# Design review of a nanobody against an Arthrobacter universal stress protein

Target, a universal stress protein from Arthrobacter (possibly one domain of it): MNNDDGARRPLVLVGVDGSPHAHHALREARRFAGLLGCDIEVLTAWQYPLMVEPTAAYQWNPADDARELLQASVRDVFGSEEPTGVARTIQQGQAAHLLIEASRHAELLVVGCRGHGGFAGLLLGSVSSAVAAHAHCSVLITHIEHVS

Starting nanobody (VHH): QVQLQESGGGLVQAGGSLRLSCAASGRTSSILAMGWFRQAPGKEREFVAAITLFSGSTKYVDSVKGRFTISRDNSKNTVYLEMNSLKPEDTAVYYCGASGTDSWKRIARGYLNYWGQGTQVTVSS

The site spanned a target strand around Arg88 to Ile90, a neighbouring strand carrying Glu41, a helix running through Asp64 and Gln71, and nearby loops. The nanobody's CDR3 paired with the first strand, backbone to backbone, while CDR1 and CDR2 reached the helix.

All structures and outcomes were computed, and none was measured experimentally. Each round was compared with its parent, the best design up to that point. Mutations were always in the nanobody, and numbering runs sequentially along each chain, without an antibody scheme.

## Round 1

Glycine 100 was changed to asparagine and leucine 112 to tyrosine, both in CDR3. Gly100 had paired its backbone with target Ile90, while Leu112 had no lasting contact.

The combination was predicted to be beneficial and became the parent. Asn100 kept the pairing and added a side-chain hydrogen bond to the Ile90 backbone, and CDR1 gained contacts with target Ala63, Arg67 and Ile90. An amide suits a strand's exposed backbone, which may explain the gain. Tyr112 stayed off the target, though an indirect contribution could not be excluded.

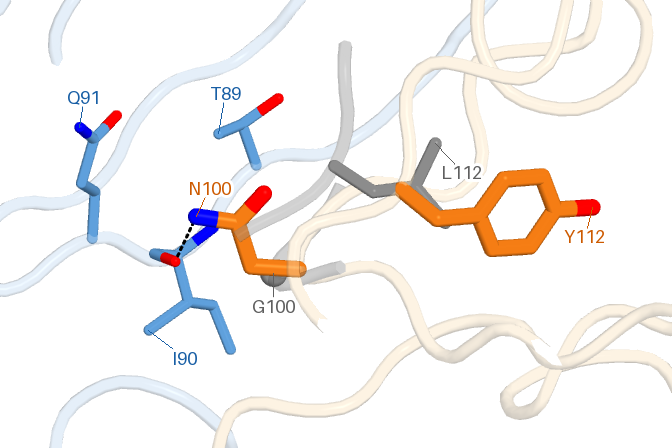
Glycine 100 to asparagine and leucine 112 to tyrosine with target Thr89, Ile90 and Gln91, showing old side chains in gray, new ones in orange and target residues in blue. Dashes in these pictures mark polar contacts in a single prediction; the description keeps to bonds found in a majority of the models.

## Round 2

In CDR3, threonine 101 became glutamine and aspartate 102 became glutamate. Thr101 had hydrogen-bonded to target Thr89 and the Arg88 backbone. Asp102 had held Arg88 through backbone pairing, packing and a salt bridge, despite lying near the like-charged target Glu82.

The pair was predicted to be strongly deleterious, and the parent stood. No reliable binding arrangement emerged. Both replacements were polar but longer, suggesting that this strand needed short side chains, although either mutation could have been responsible.

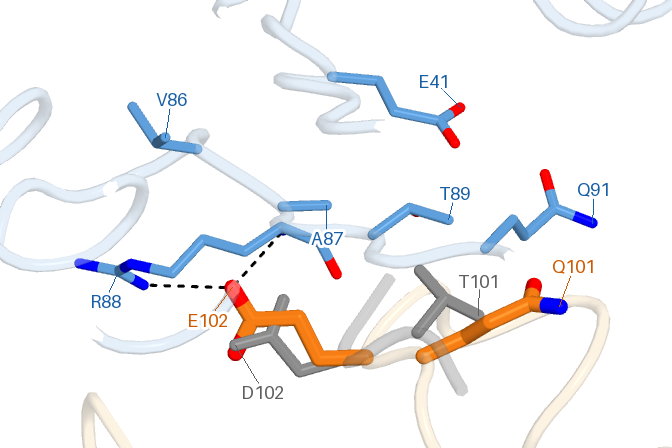
Threonine 101 to glutamine and aspartate 102 to glutamate, with target Glu41 and strand residues including Arg88 and Thr89.

## Round 3

Isoleucine 107, a CDR3 residue with no persistent target contact, was mutated to leucine.

This was predicted to be deleterious and was dropped. Leu107 did not engage the target either, so the contacts offered no explanation. Moving the side-chain branch away from the backbone may have altered the loop's shape.

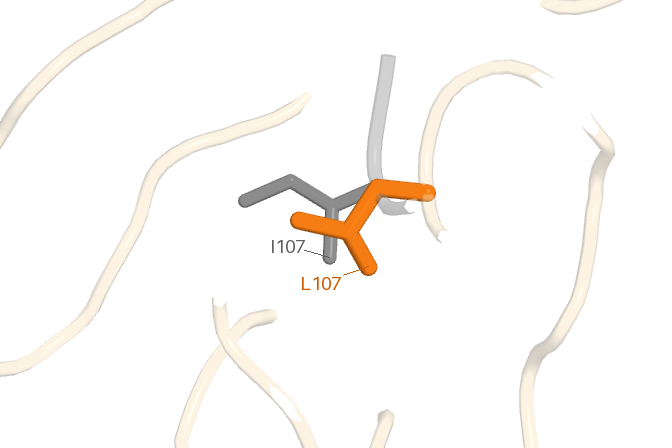
Isoleucine 107 to leucine, with no target residue close enough to be drawn.

## Round 4

Leucine 53 in CDR2 was replaced by tryptophan. The leucine had only grazed Arg67 on the target helix.

The prediction was beneficial, making this the new parent. Trp53 packed against Arg67, as did nanobody Leu32. CDR1 meanwhile lost a hydrogen bond from Arg27 to target Tyr48 and the packing of Ser30 against target Ile90. A broad indole ring is a good partner for arginine's long chain and flat, charged tip, and better coverage of Arg67 probably outweighed those losses.

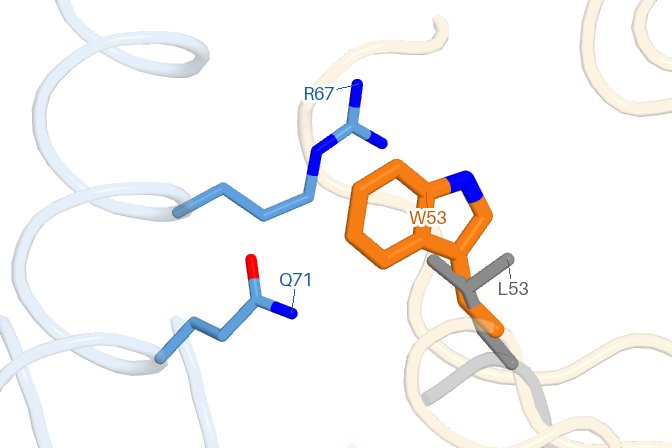
Leucine 53 to tryptophan, with target Arg67 and Gln71.

## Round 5

Arginine 106 to alanine was combined with isoleucine 107 to leucine in CDR3. Arg106 had formed a salt bridge with target Glu41, whereas Ile107 had no regular partner on the target.

Together they were predicted to be deleterious, and neither was kept. The nanobody shifted, neither new residue held a target contact, and its Lys105 lost a salt bridge to target Asp39. Losing charge pairing with this acidic patch was a plausible cause, but Leu107 had already been unfavorable alone.

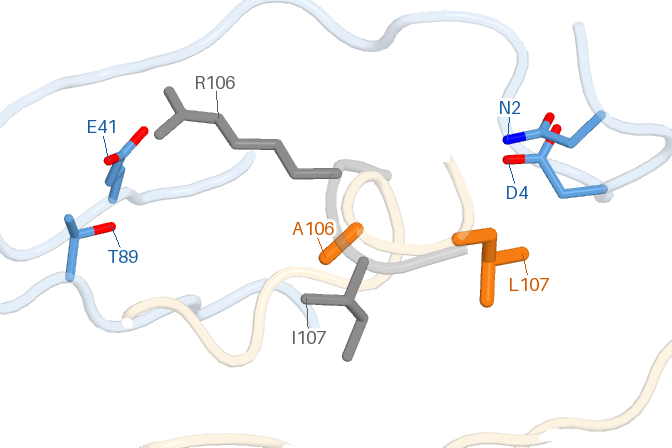
Arginine 106 to alanine and isoleucine 107 to leucine, with target Asn2, Asp4, Glu41 and Thr89.

## Round 6

The mutation was phenylalanine 54 to tyrosine in CDR2. Phe54 had nestled against target Arg67, Gln71 and Arg88, between helix and strand.

Tyrosine was predicted to be deleterious, so phenylalanine stayed. Tyr54 preserved that packing and even hydrogen-bonded to the Arg67 backbone, so no lost contact accounted for the result. The hydroxyl may have cost more in crowding or lost hydration than its bond returned.

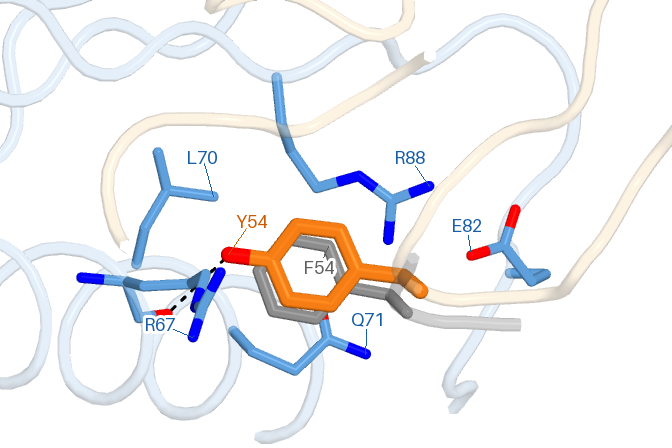
Phenylalanine 54 to tyrosine, with target Arg67, Leu70, Gln71, Glu82 and Arg88.

## Round 7

Threonine 28 in CDR1 became aspartate, and arginine 106 in CDR3 became alanine. Thr28 had just brushed target Arg67, and Arg106 had paired with target Glu41.

The variant was predicted to be deleterious and was set aside. Ala106 gave up the salt bridge, and Asp28 lay against target Trp46. Elsewhere in CDR1, Arg27 and Ser30 gained contacts with target Asn61 and Ile90 respectively, while Ser29 stopped packing against target Ala63 and Asp64. The missing salt bridge echoed round 5, but the CDR1 rearrangement could also have contributed.

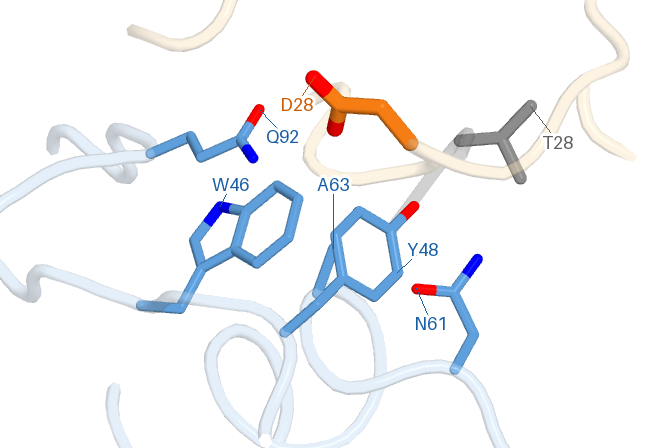
Threonine 28 to aspartate, with the old binder laid onto the new pose and target Trp46, Tyr48, Asn61, Ala63 and Gln92 drawn.

## Round 8

In CDR2, phenylalanine 54 to tyrosine was paired with serine 55 to glycine. Phe54 had rested against target Arg67, Gln71 and Arg88, and Ser55 had touched and hydrogen-bonded to target Glu82.

This was predicted to be deleterious, leaving the parent unchanged. Tyr54 behaved as in round 6, Gly55 scarcely reached Glu82, and nanobody Arg27 regained its bond to target Tyr48. Since tyrosine alone had been unfavorable, the cost of removing the serine hydroxyl remained uncertain.

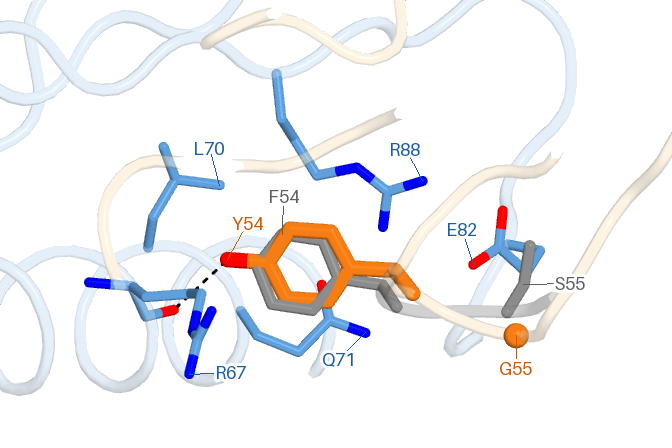
Phenylalanine 54 to tyrosine and serine 55 to glycine, with target Arg67, Leu70, Gln71, Glu82 and Arg88.

## Round 9

Leucine 32 in CDR1 was mutated to tyrosine and lysine 105 in CDR3 to phenylalanine. Leu32 had packed against target Arg67, Arg88, Thr89 and Ile90. Lys105 had bonded to the backbone of target Arg9 and formed a salt bridge with target Asp39.

The predicted effect was strongly deleterious, and both were discarded. The complex could not be modelled with confidence. Tyrosine may have overfilled the space between helix and strand, and phenylalanine could not supply lysine's charge, but their effects were not separated.

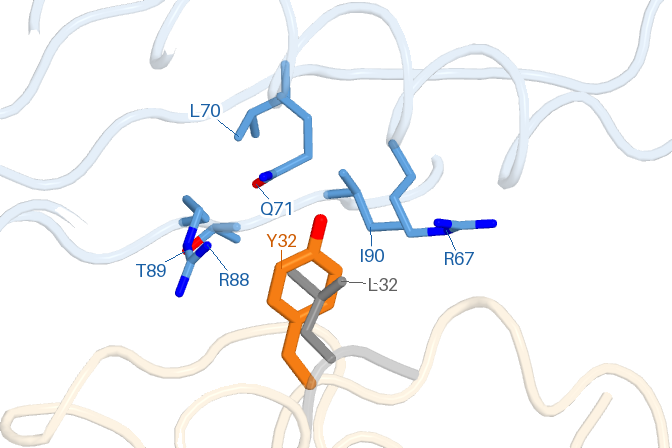
Leucine 32 to tyrosine, with target Arg67, Leu70, Gln71, Arg88, Thr89 and Ile90.

## Round 10

Serine 29 in CDR1 became arginine, and asparagine 100 in CDR3 became phenylalanine. Ser29 had hydrogen-bonded to target Asn61 and Asp64, touched Ala63, and bonded to Arg67 through its backbone. Asn100 had engaged target Ile90 with both backbone and side chain.

These mutations were predicted to be deleterious and were not retained. Arg29 formed a salt bridge with target Glu68 but sat near the positive Arg67. Phe100 reached target Ala63 and kept the backbone pairing, without the side-chain bond to Ile90. Nanobody Leu32 also lost target Thr89, and Lys105 lost target Asp39. Charge repulsion, added bulk or the missing amide could each have outweighed the new salt bridge.

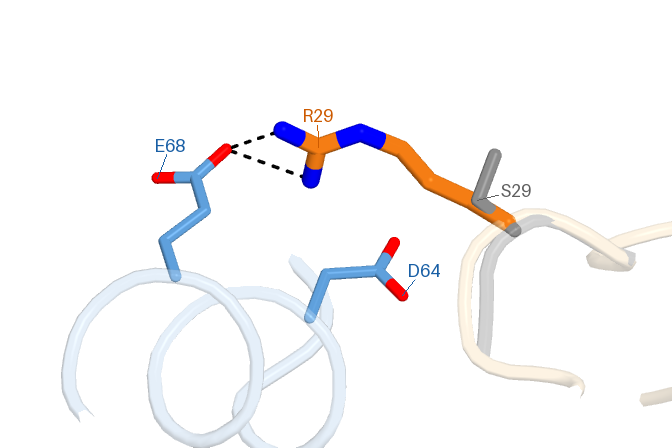
Serine 29 to arginine, with the old binder laid onto the new pose and target Asp64 and Glu68 drawn.

## Round 11

Serine 29 to asparagine in CDR1 accompanied phenylalanine 54 to lysine in CDR2. Ser29 had lain against the target around Asn61, Asp64 and Arg67, and Phe54 against target Arg67, Gln71 and Arg88.

The result was predicted to be strongly deleterious, so the parent remained. No dependable placement of the nanobody was found. Lysine would have put a positive charge beside target arginines where a ring had packed, a likely liability, though the larger residue at 29 may also have mattered.

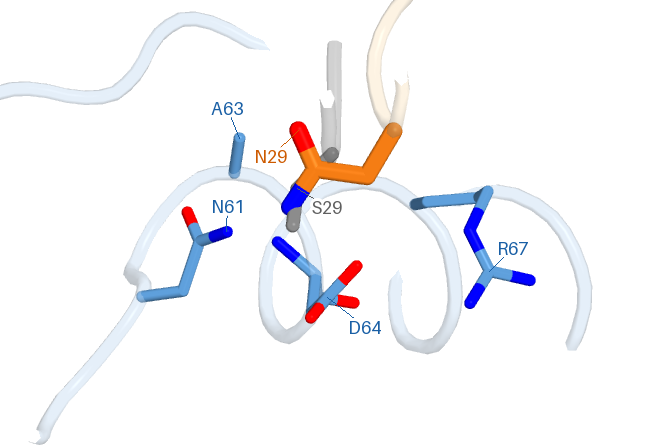
Serine 29 to asparagine, with target Asn61, Ala63, Asp64 and Arg67.

## Round 12

Isoleucine 107 to leucine was tried alone on the parent carrying Trp53. Here too, Ile107 in CDR3 had no sustained target contact.

It was again predicted to be deleterious and was dropped. Leu107 remained off the target, and nanobody Arg27 gained a hydrogen bond to target Tyr48. The contacts did not explain the decline, but its recurrence suggested a role for isoleucine in supporting the loop.

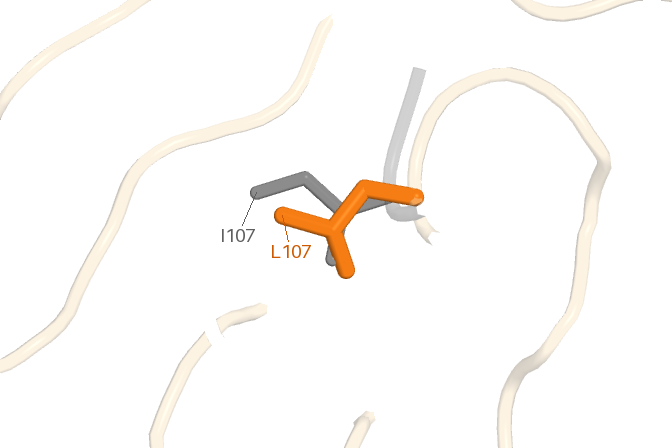
Isoleucine 107 to leucine, with no target residue near enough to appear.

## Round 13

In CDR3, aspartate 102 was changed to leucine and alanine 108 to valine. Asp102 had gripped target Arg88 by hydrogen bonds, packing and a salt bridge, while Ala108 had no stable contact.

The pair was predicted to be strongly deleterious and was rejected. The modelled complex was too uncertain to assign contacts. Leucine resembles aspartate in shape but cannot pair with arginine's charge. With round 2, this pointed to a need for a short acidic side chain, although position 102 was never changed alone.

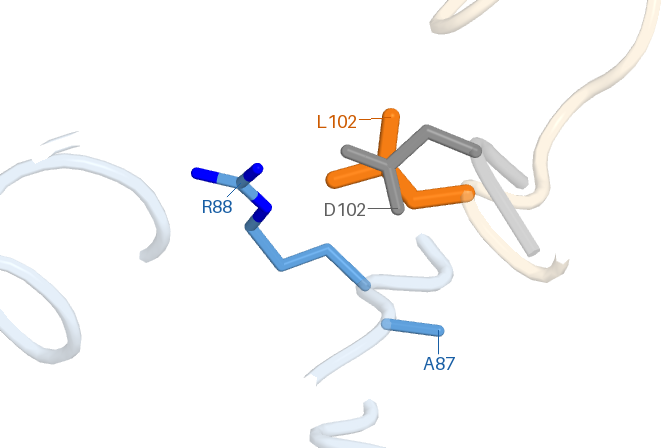
Aspartate 102 to leucine, with the variant laid onto the parent's pose and target Ala87 and Arg88 drawn.

## Round 14

Serine 29 became glycine and serine 30 became phenylalanine in CDR1. Ser29 had contacted target Asn61, Ala63, Asp64 and Arg67, whereas Ser30 had only skimmed target Ala63 and Ile90.

This combination was predicted to be beneficial and became the parent. Gly29 kept only the backbone bond to Arg67, and Phe30 made little more than the serine's glancing contact. Nanobody Thr28 gained a backbone bond to Arg67, and Arg27 bonded to target Tyr48. Glycine's flexibility may have let the loop settle around Arg67, but neither mutation could be credited alone.

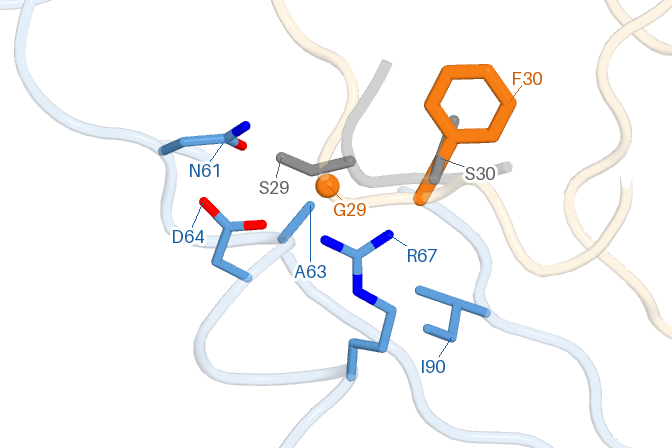
Serine 29 to glycine and serine 30 to phenylalanine, with target Asn61, Ala63, Asp64, Arg67 and Ile90.

## Round 15

Glycine 29 in CDR1 was returned to serine, and tryptophan 53 in CDR2 was mutated to glycine. Both had engaged target Arg67, Gly29 through its backbone and Trp53 by packing.

The changes were predicted to be deleterious, and the parent was kept. Ser29 recovered contacts with target Ala63 and Asp64, but Gly53 hardly reached Arg67, which also lost the bond from nanobody Thr28 and the packing from Leu32. Uncovering Arg67 was the likely cause, consistent with round 4, though the mutations' shares were unknown.

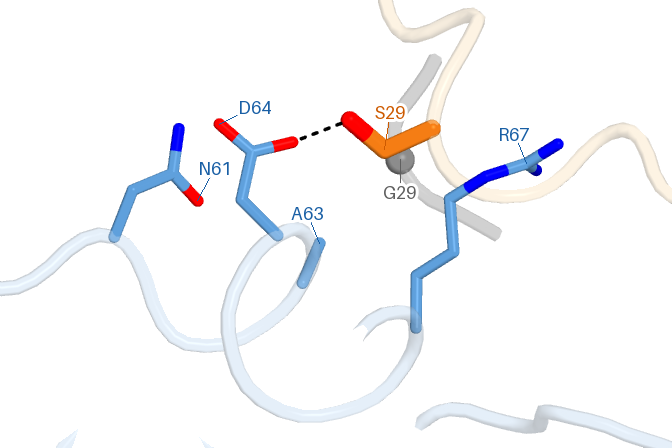
Glycine 29 to serine, with target Asn61, Ala63, Asp64 and Arg67.

## The best design

The best design came from round 14: QVQLQESGGGLVQAGGSLRLSCAASGRTGFILAMGWFRQAPGKEREFVAAITWFSGSTKYVDSVKGRFTISRDNSKNTVYLEMNSLKPEDTAVYYCGASNTDSWKRIARGYYNYWGQGTQVTVSS

It carried Gly29, Phe30, Trp53, Asn100 and Tyr112 as its changes from the start. It was predicted to be a large improvement overall, with a confidently modelled interface.

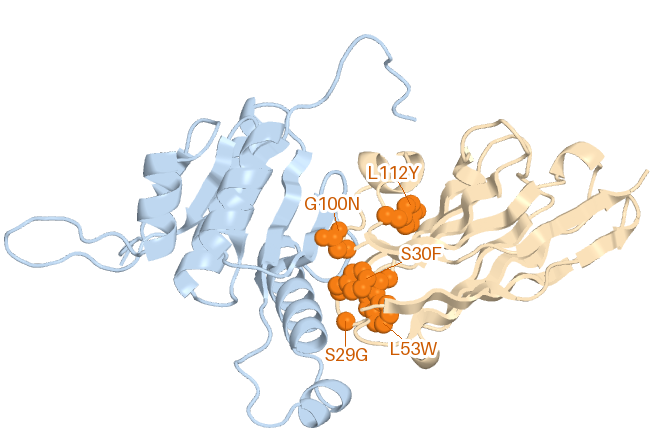
The whole final complex, with the target in pale blue, the nanobody in pale orange and side chains that differ from the start as orange spheres.

## What this target wants from a binder

The predictions favored short polar side chains along the target strand. Nanobody Asn100 bonded to target Ile90 and Gln91, Thr101 to Arg88 and Thr89, and Asp102 to Arg88. Beyond them, the positive Lys105 and Arg106 matched target Asp39 and Glu41. These positions were only changed alongside others, so their individual importance remained an inference.

At the helix, the predictions favored enclosing target Arg67. Nanobody Trp53 and Phe54 supplied aromatic faces, Leu32 bridged helix and strand, and the backbones of Thr28, Gly29 and Ile31 supplied hydrogen bonds. A small residue at 29 suited this arrangement, with glycine beside Phe30 faring best. At the edges, Arg27 met target Tyr48 and Ser55 met target Glu82.

The clearest changes to avoid were tyrosine at 54 and leucine at 107, each predicted to be deleterious alone. Combinations that lengthened 101 and 102, removed charge at 102, 105 or 106, enlarged 29 or 32, put lysine at 54 or stripped the ring from 53 were also disfavored. An extra hydrogen bond or salt bridge did not by itself assure a better prediction.